Antibody substitutions against S-adenosylmethionine decarboxylase proenzyme

The target was S-adenosylmethionine decarboxylase proenzyme from Bacteria candidate phyla, its residues written without a prefix: MREQALGRHLIVEVFDADPSLLNDAQALEQLLLDAARAAHATVIQSVFHQFSPYGVSGVVVIAESHLAIHTWPEYGYAAIDIFTCGPKMDLDAAIEVIRAGLGGRIFQIEIRRGQGVQSFQCAVGA

The starting antibody Fv had heavy (H:) and light (L:) chains, each numbered sequentially: VH: EVQLVESGGVVVQPGGSLRLSCAASGFTFSDVAMSWVRQAPGKGLEWVSLILPARGTTYYADSVKGRFTISRDNSKNSLYLQMSSLRAEDTALYYCASIKPFMSGFEREAEIVWGKGTTVTVSS VL: DIQMTQSPSSLSASVGDRVTITCQASQVIGEALNWYQQKPGKAPKLLIYDASTLQTGVPSRFSGSGSGTDFTFTISSLQPEDIATYYCQQTGTFTWTFGPGTKVDIK

All structures and binding outcomes here were computed predictions, not measurements.

(1) H:p.Pro53Asp + L:p.Phe94Val gave a large loss in predicted affinity. H:Pro53 had rested against the target's Glu74 and Tyr75, while L:Phe94 spanned Pro19, Ser20, Asn23, Tyr54 and Pro73. The variant could not be placed reliably. An acid near Glu74 or the loss of a broad aromatic surface could each have hurt.

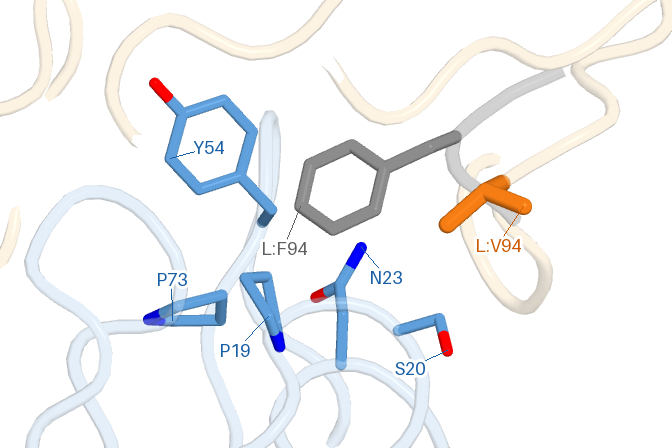
L:p.Phe94Val, with the old side chain gray, the new one orange, and target Pro19, Ser20, Asn23, Tyr54 and Pro73 blue. Dashes in these pictures mark polar contacts in a single prediction; only those that persist from model to model count as bonds in the text.

(2) With the starting design still the current lead, H:p.Ile99Leu + H:p.Ala110Gly lowered predicted affinity. In CDR-H3, H:Ile99 had packed against target Pro53, and H:Ala110 had grazed Ser52 and Pro53. No dependable pose emerged, leaving the cause unclear.

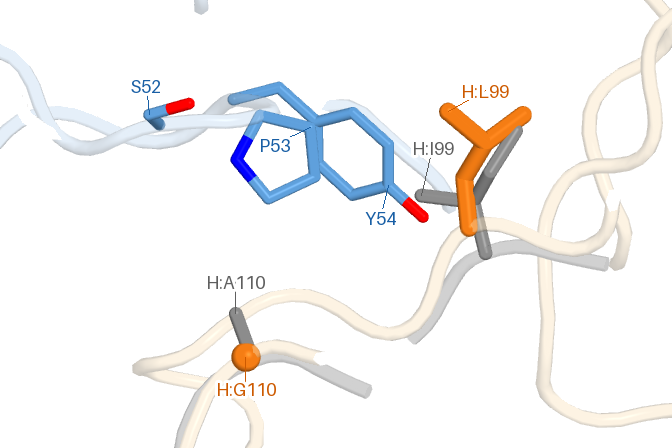
H:p.Ile99Leu + H:p.Ala110Gly beside target Ser52, Pro53 and Tyr54.

(3) Modelling placed H:p.Pro101Lys + L:p.Ala32Val above the current lead, and both were kept. H:Lys101 preserved proline's contacts with Pro53 and Tyr54, adding a hydrogen bond to the Tyr54 backbone and a salt bridge to Glu74. L:Val32 reached Ser52 as well as Gln50. Elsewhere, H:Arg108 replaced H:Met103 against Phe51. Either substitution could have supplied the gain.

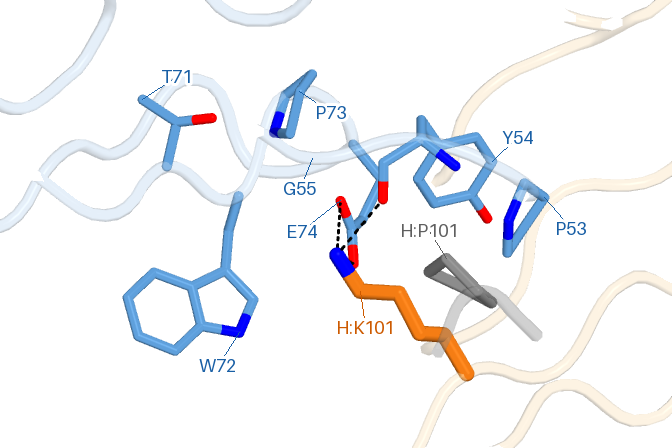
H:p.Pro101Lys among target residues including Pro53, Tyr54 and Glu74.

(4) H:p.Ala110Val brought a gain in predicted affinity and was carried forward. Both side chains touched target Pro53, but valine's extra methyl groups probably fitted its nonpolar ring more snugly. L:Thr91 and L:Trp96 also closed onto Pro53, and L:Thr91 formed a hydrogen bond to Ser52.

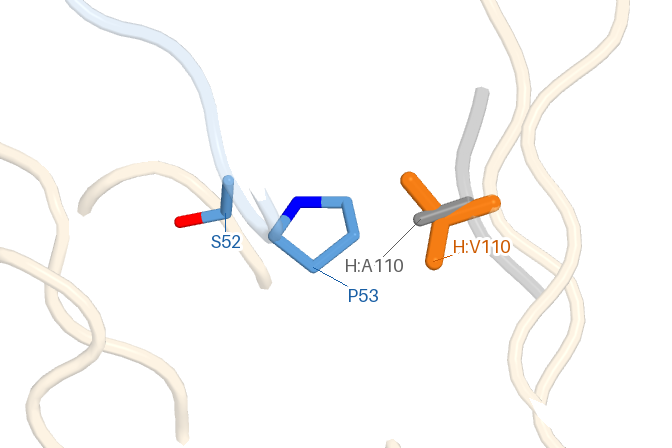
H:p.Ala110Val beside target Ser52 and Pro53.

(5) Relative to the current lead, H:p.Arg55Leu sharply lowered expected affinity. This CDR-H2 arginine had lain against Asp16 and hydrogen-bonded to its backbone. Leucine found no stable partner, the pose shifted, and contacts with Tyr75, Phe51 and Ser52 were lost elsewhere. A long polar side chain may have helped anchor this edge.

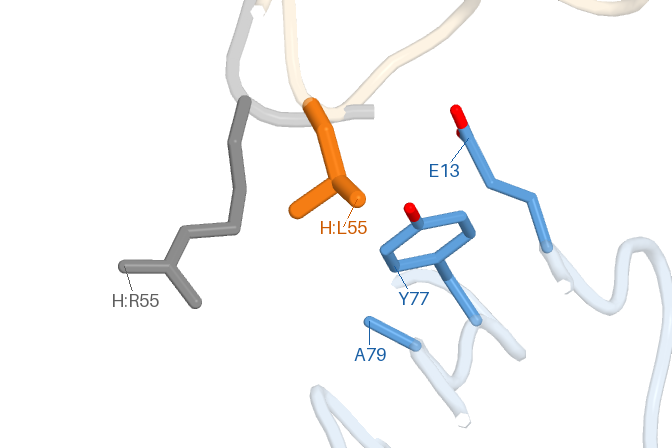
H:p.Arg55Leu, with the old binder laid onto the new pose, and target Glu13, Tyr77 and Ala79.

(6) The prediction put H:p.Thr57Pro + H:p.Lys101Pro far below the current lead. H:Pro57 still touched Pro19, and H:Pro101 still touched Pro53 and Tyr54, but lysine's polar bonds disappeared. H:Asp31 and H:Ala54 lost contacts with Tyr75, and H:Arg55 its bond to Asp16. Proline may have distorted CDR-H2, though this step could not separate the two effects.

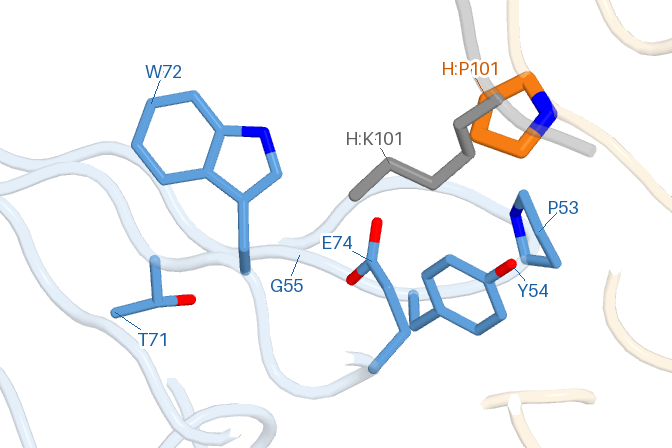
H:p.Lys101Pro among target residues including Pro53, Tyr54 and Glu74.

(7) H:p.Arg55Lys + L:p.Asp50Gly made essentially no change in predicted affinity and was not kept. Lysine traded the backbone hydrogen bond for a salt bridge with Asp16. Glycine gave up aspartate's packing against Phe51 and hydrogen bonds to Ser52. The changes may have been harmless individually or may have cancelled out.

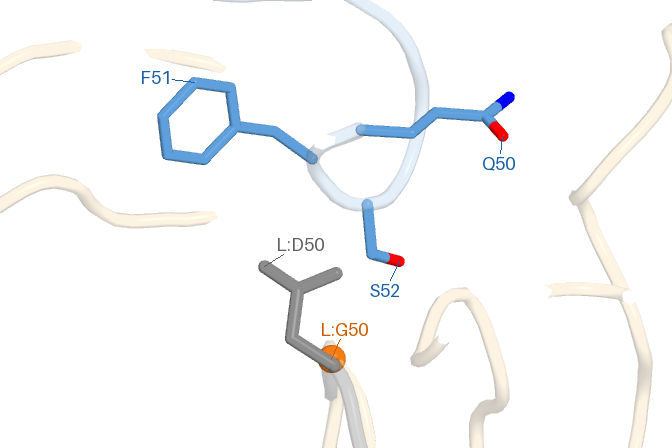
L:p.Asp50Gly beside target Gln50, Phe51 and Ser52.

(8) Against the current lead, H:p.Leu52Phe + L:p.Gly92Tyr raised predicted affinity, and both were adopted. H:Phe52 extended leucine's coverage of Pro19 and Glu74 to Tyr54 and Pro73. In CDR-L3, L:Tyr92 retained a backbone hydrogen bond to Gln50, added one to Asn23 and leaned against Gln50. Together the rings apparently outweighed hydrogen bonds lost at Asp16 and Ser20.

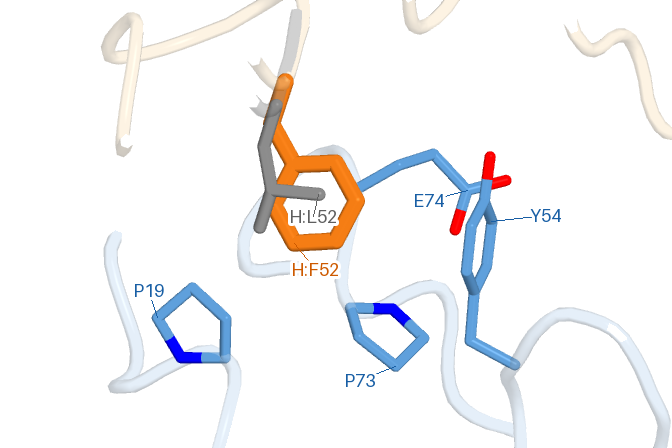
H:p.Leu52Phe with target Pro19, Tyr54, Pro73 and Glu74.

(9) H:p.Ala33Leu caused a large loss in computed affinity. This CDR-H1 alanine had only brushed Tyr54, whereas leucine packed against it. However, H:Phe52 lost Tyr54, H:Lys101 its packing against Glu74, and L:Thr91 its bond to Ser52. The added bulk probably crowded its neighbours.

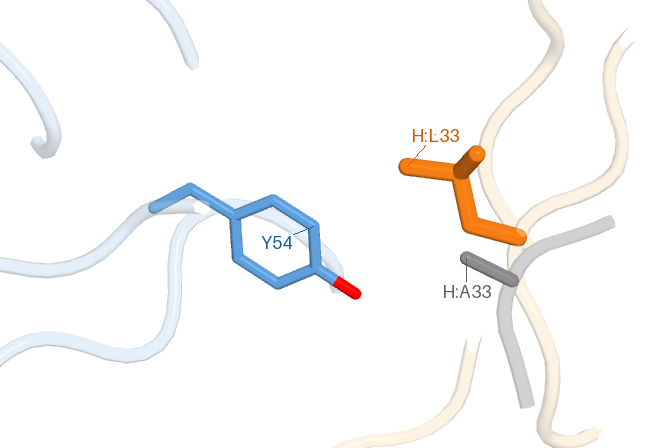
H:p.Ala33Leu beside target Tyr54.

(10) H:p.Lys101Val held predicted affinity near that of the current lead, so lysine stayed. Valine retained the packing against Pro53 and Tyr54 without lysine's polar bonds, while H:Arg108 picked up a hydrogen bond to the Tyr54 backbone. The Glu74 salt bridge therefore seemed dispensable here.

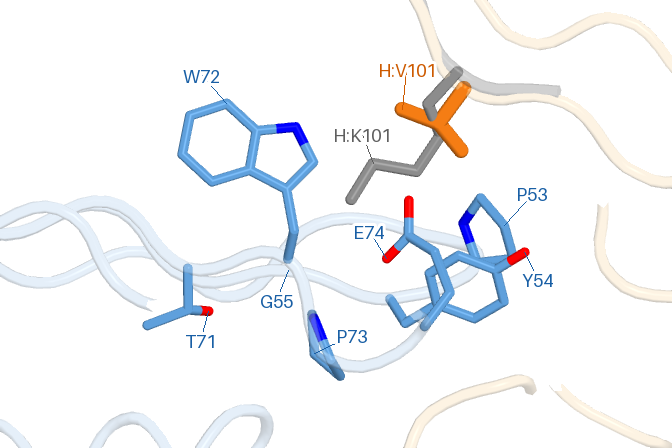
H:p.Lys101Val among target residues including Pro53, Tyr54 and Glu74.

(11) Modelling placed H:p.Ile99Val about level with the current lead, and it was set aside. Both β-branched side chains touched target Pro53, suggesting that isoleucine's extra carbon contributed little.

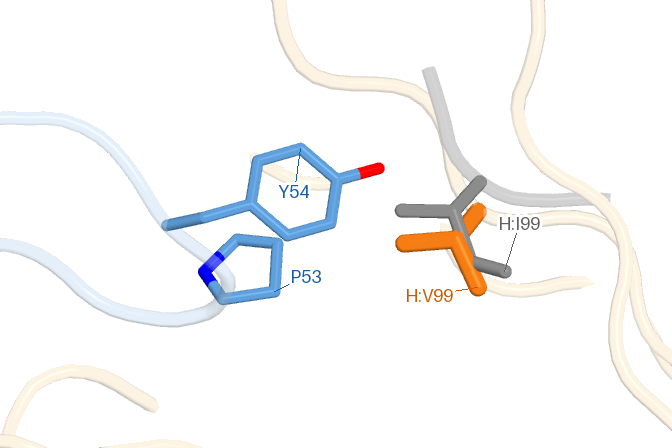
H:p.Ile99Val beside target Pro53 and Tyr54.

(12) H:p.Ala33Ser + L:p.Tyr49Leu produced a gain in predicted affinity, and both joined the current lead. Serine turned a glancing contact with Tyr54 into a hydrogen bond while adding little bulk. In the framework, L:Leu49 settled against Ser52, which tyrosine had scarcely reached, and L:Asp50 gained a hydrogen bond there. Each substitution's share remained unresolved.

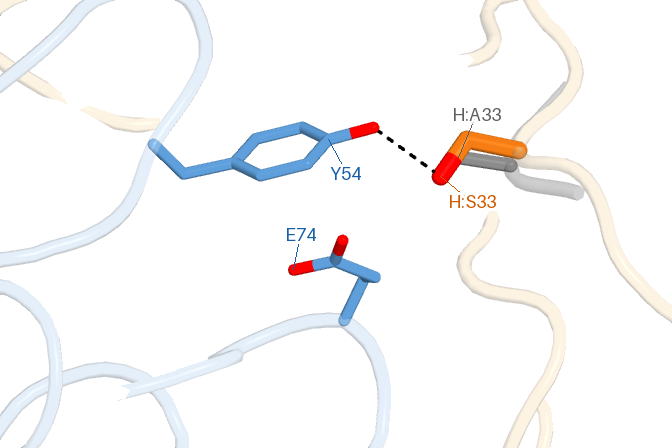
H:p.Ala33Ser with target Tyr54 and Glu74.

(13) Compared with the current lead, H:p.Ser33Thr left expected affinity about the same, so serine remained. Threonine also hydrogen-bonded to Tyr54, and there was apparently room for its methyl group.

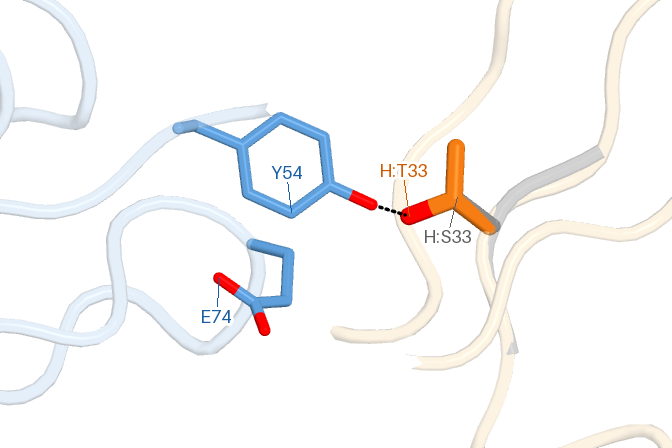
H:p.Ser33Thr with target Tyr54 and Glu74.

(14) The prediction ranked H:p.Val110Asp far below the current lead. Valine had sat against target Pro53, but aspartate only skimmed Ser52 and Pro53. Besides losing that packing, it probably paid a penalty for partly burying a charge without a partner.

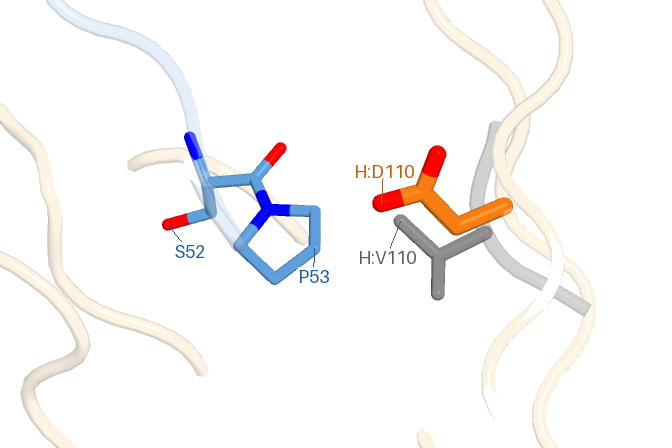
H:p.Val110Asp beside target Ser52 and Pro53.

(15) H:p.Arg108Tyr + L:p.Leu49Phe gave a loss in modelled affinity. H:Tyr108 kept arginine's contact with Phe51 and added a hydrogen bond to the Ser52 backbone. L:Phe49, like the original tyrosine, hardly met Ser52, and L:Asp50 lost a hydrogen bond to it. A ring may fit poorly in place of L:Leu49, although neither substitution was tested alone.

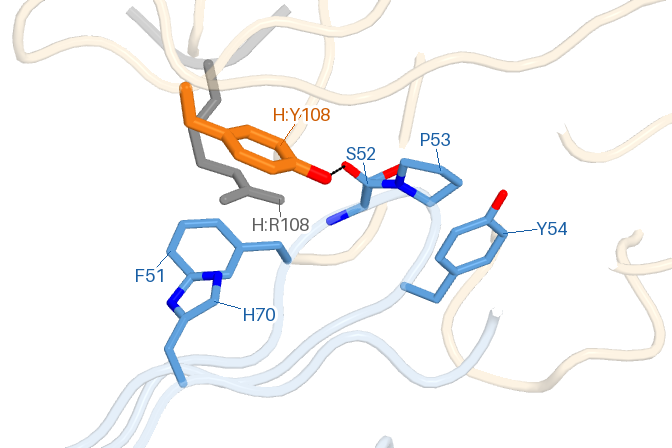
H:p.Arg108Tyr among target residues including Phe51, Ser52 and His70.

(16) With the current lead as baseline, H:p.Thr57Ala + L:p.Val32Asn kept predicted affinity roughly steady and was not adopted. Alanine, like threonine, only grazed Pro19. Asparagine stayed against Gln50 and hydrogen-bonded to its backbone but gave up Ser52, while H:Arg108 gained a bond to Ser57. These exchanges may have balanced.

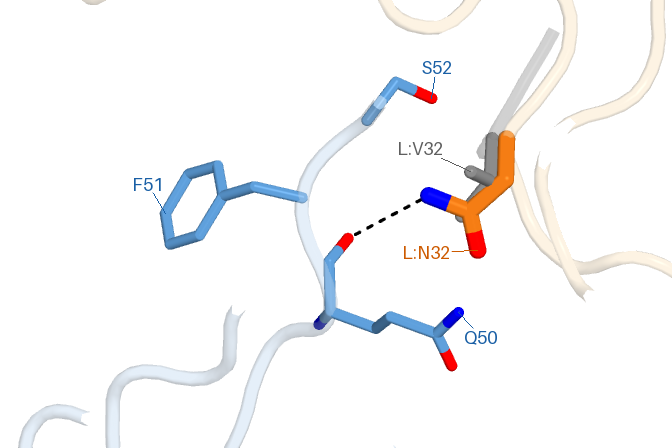
L:p.Val32Asn beside target Gln50, Phe51 and Ser52.

The best design came from step 12 and carried H:p.Ala33Ser + H:p.Leu52Phe + H:p.Pro101Lys + H:p.Ala110Val + L:p.Ala32Val + L:p.Tyr49Leu + L:p.Gly92Tyr. Its interface was confidently modelled, and its predicted binding was far better than at the start.

Its sequence was: VH: EVQLVESGGVVVQPGGSLRLSCAASGFTFSDVSMSWVRQAPGKGLEWVSLIFPARGTTYYADSVKGRFTISRDNSKNSLYLQMSSLRAEDTALYYCASIKKFMSGFEREVEIVWGKGTTVTVSS VL: DIQMTQSPSSLSASVGDRVTITCQASQVIGEVLNWYQQKPGKAPKLLILDASTLQTGVPSRFSGSGSGTDFTFTISSLQPEDIATYYCQQTYTFTWTFGPGTKVDIK

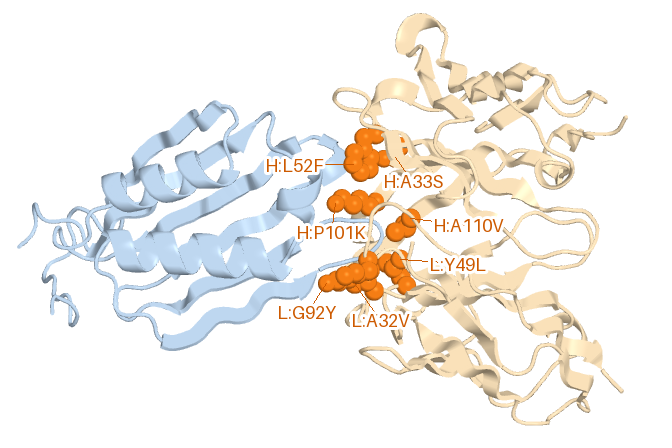
The final complex, with the target pale blue, the binder pale orange and side chains differing from the start as orange spheres.

Overall, the predictions favored a binder that surrounded the target's Phe51–Tyr54 loop. Target Pro53 suited nonpolar neighbours, most clearly H:Val110, alongside L:Trp96. Ser52 took hydrogen bonds from L:Asn34, L:Asp50 and L:Thr91. Tyr54 suited a small hydroxyl-bearing residue at H:33, with either lysine or valine packing from H:101.

Around that loop, the favored designs spread the aromatic H:Phe52 and L:Phe94 across Pro19, Tyr54 and Pro73, set L:Tyr92 against Gln50 and put L:Leu49 against Ser52, though the evidence for these came from paired substitutions. They also kept a long basic residue at H:55, near Asp16.

The predictions argued most directly against leucine at H:33 or H:55 and aspartate at H:110. Added contacts alone were a poor guide, so each was best weighed against what its neighbours lost.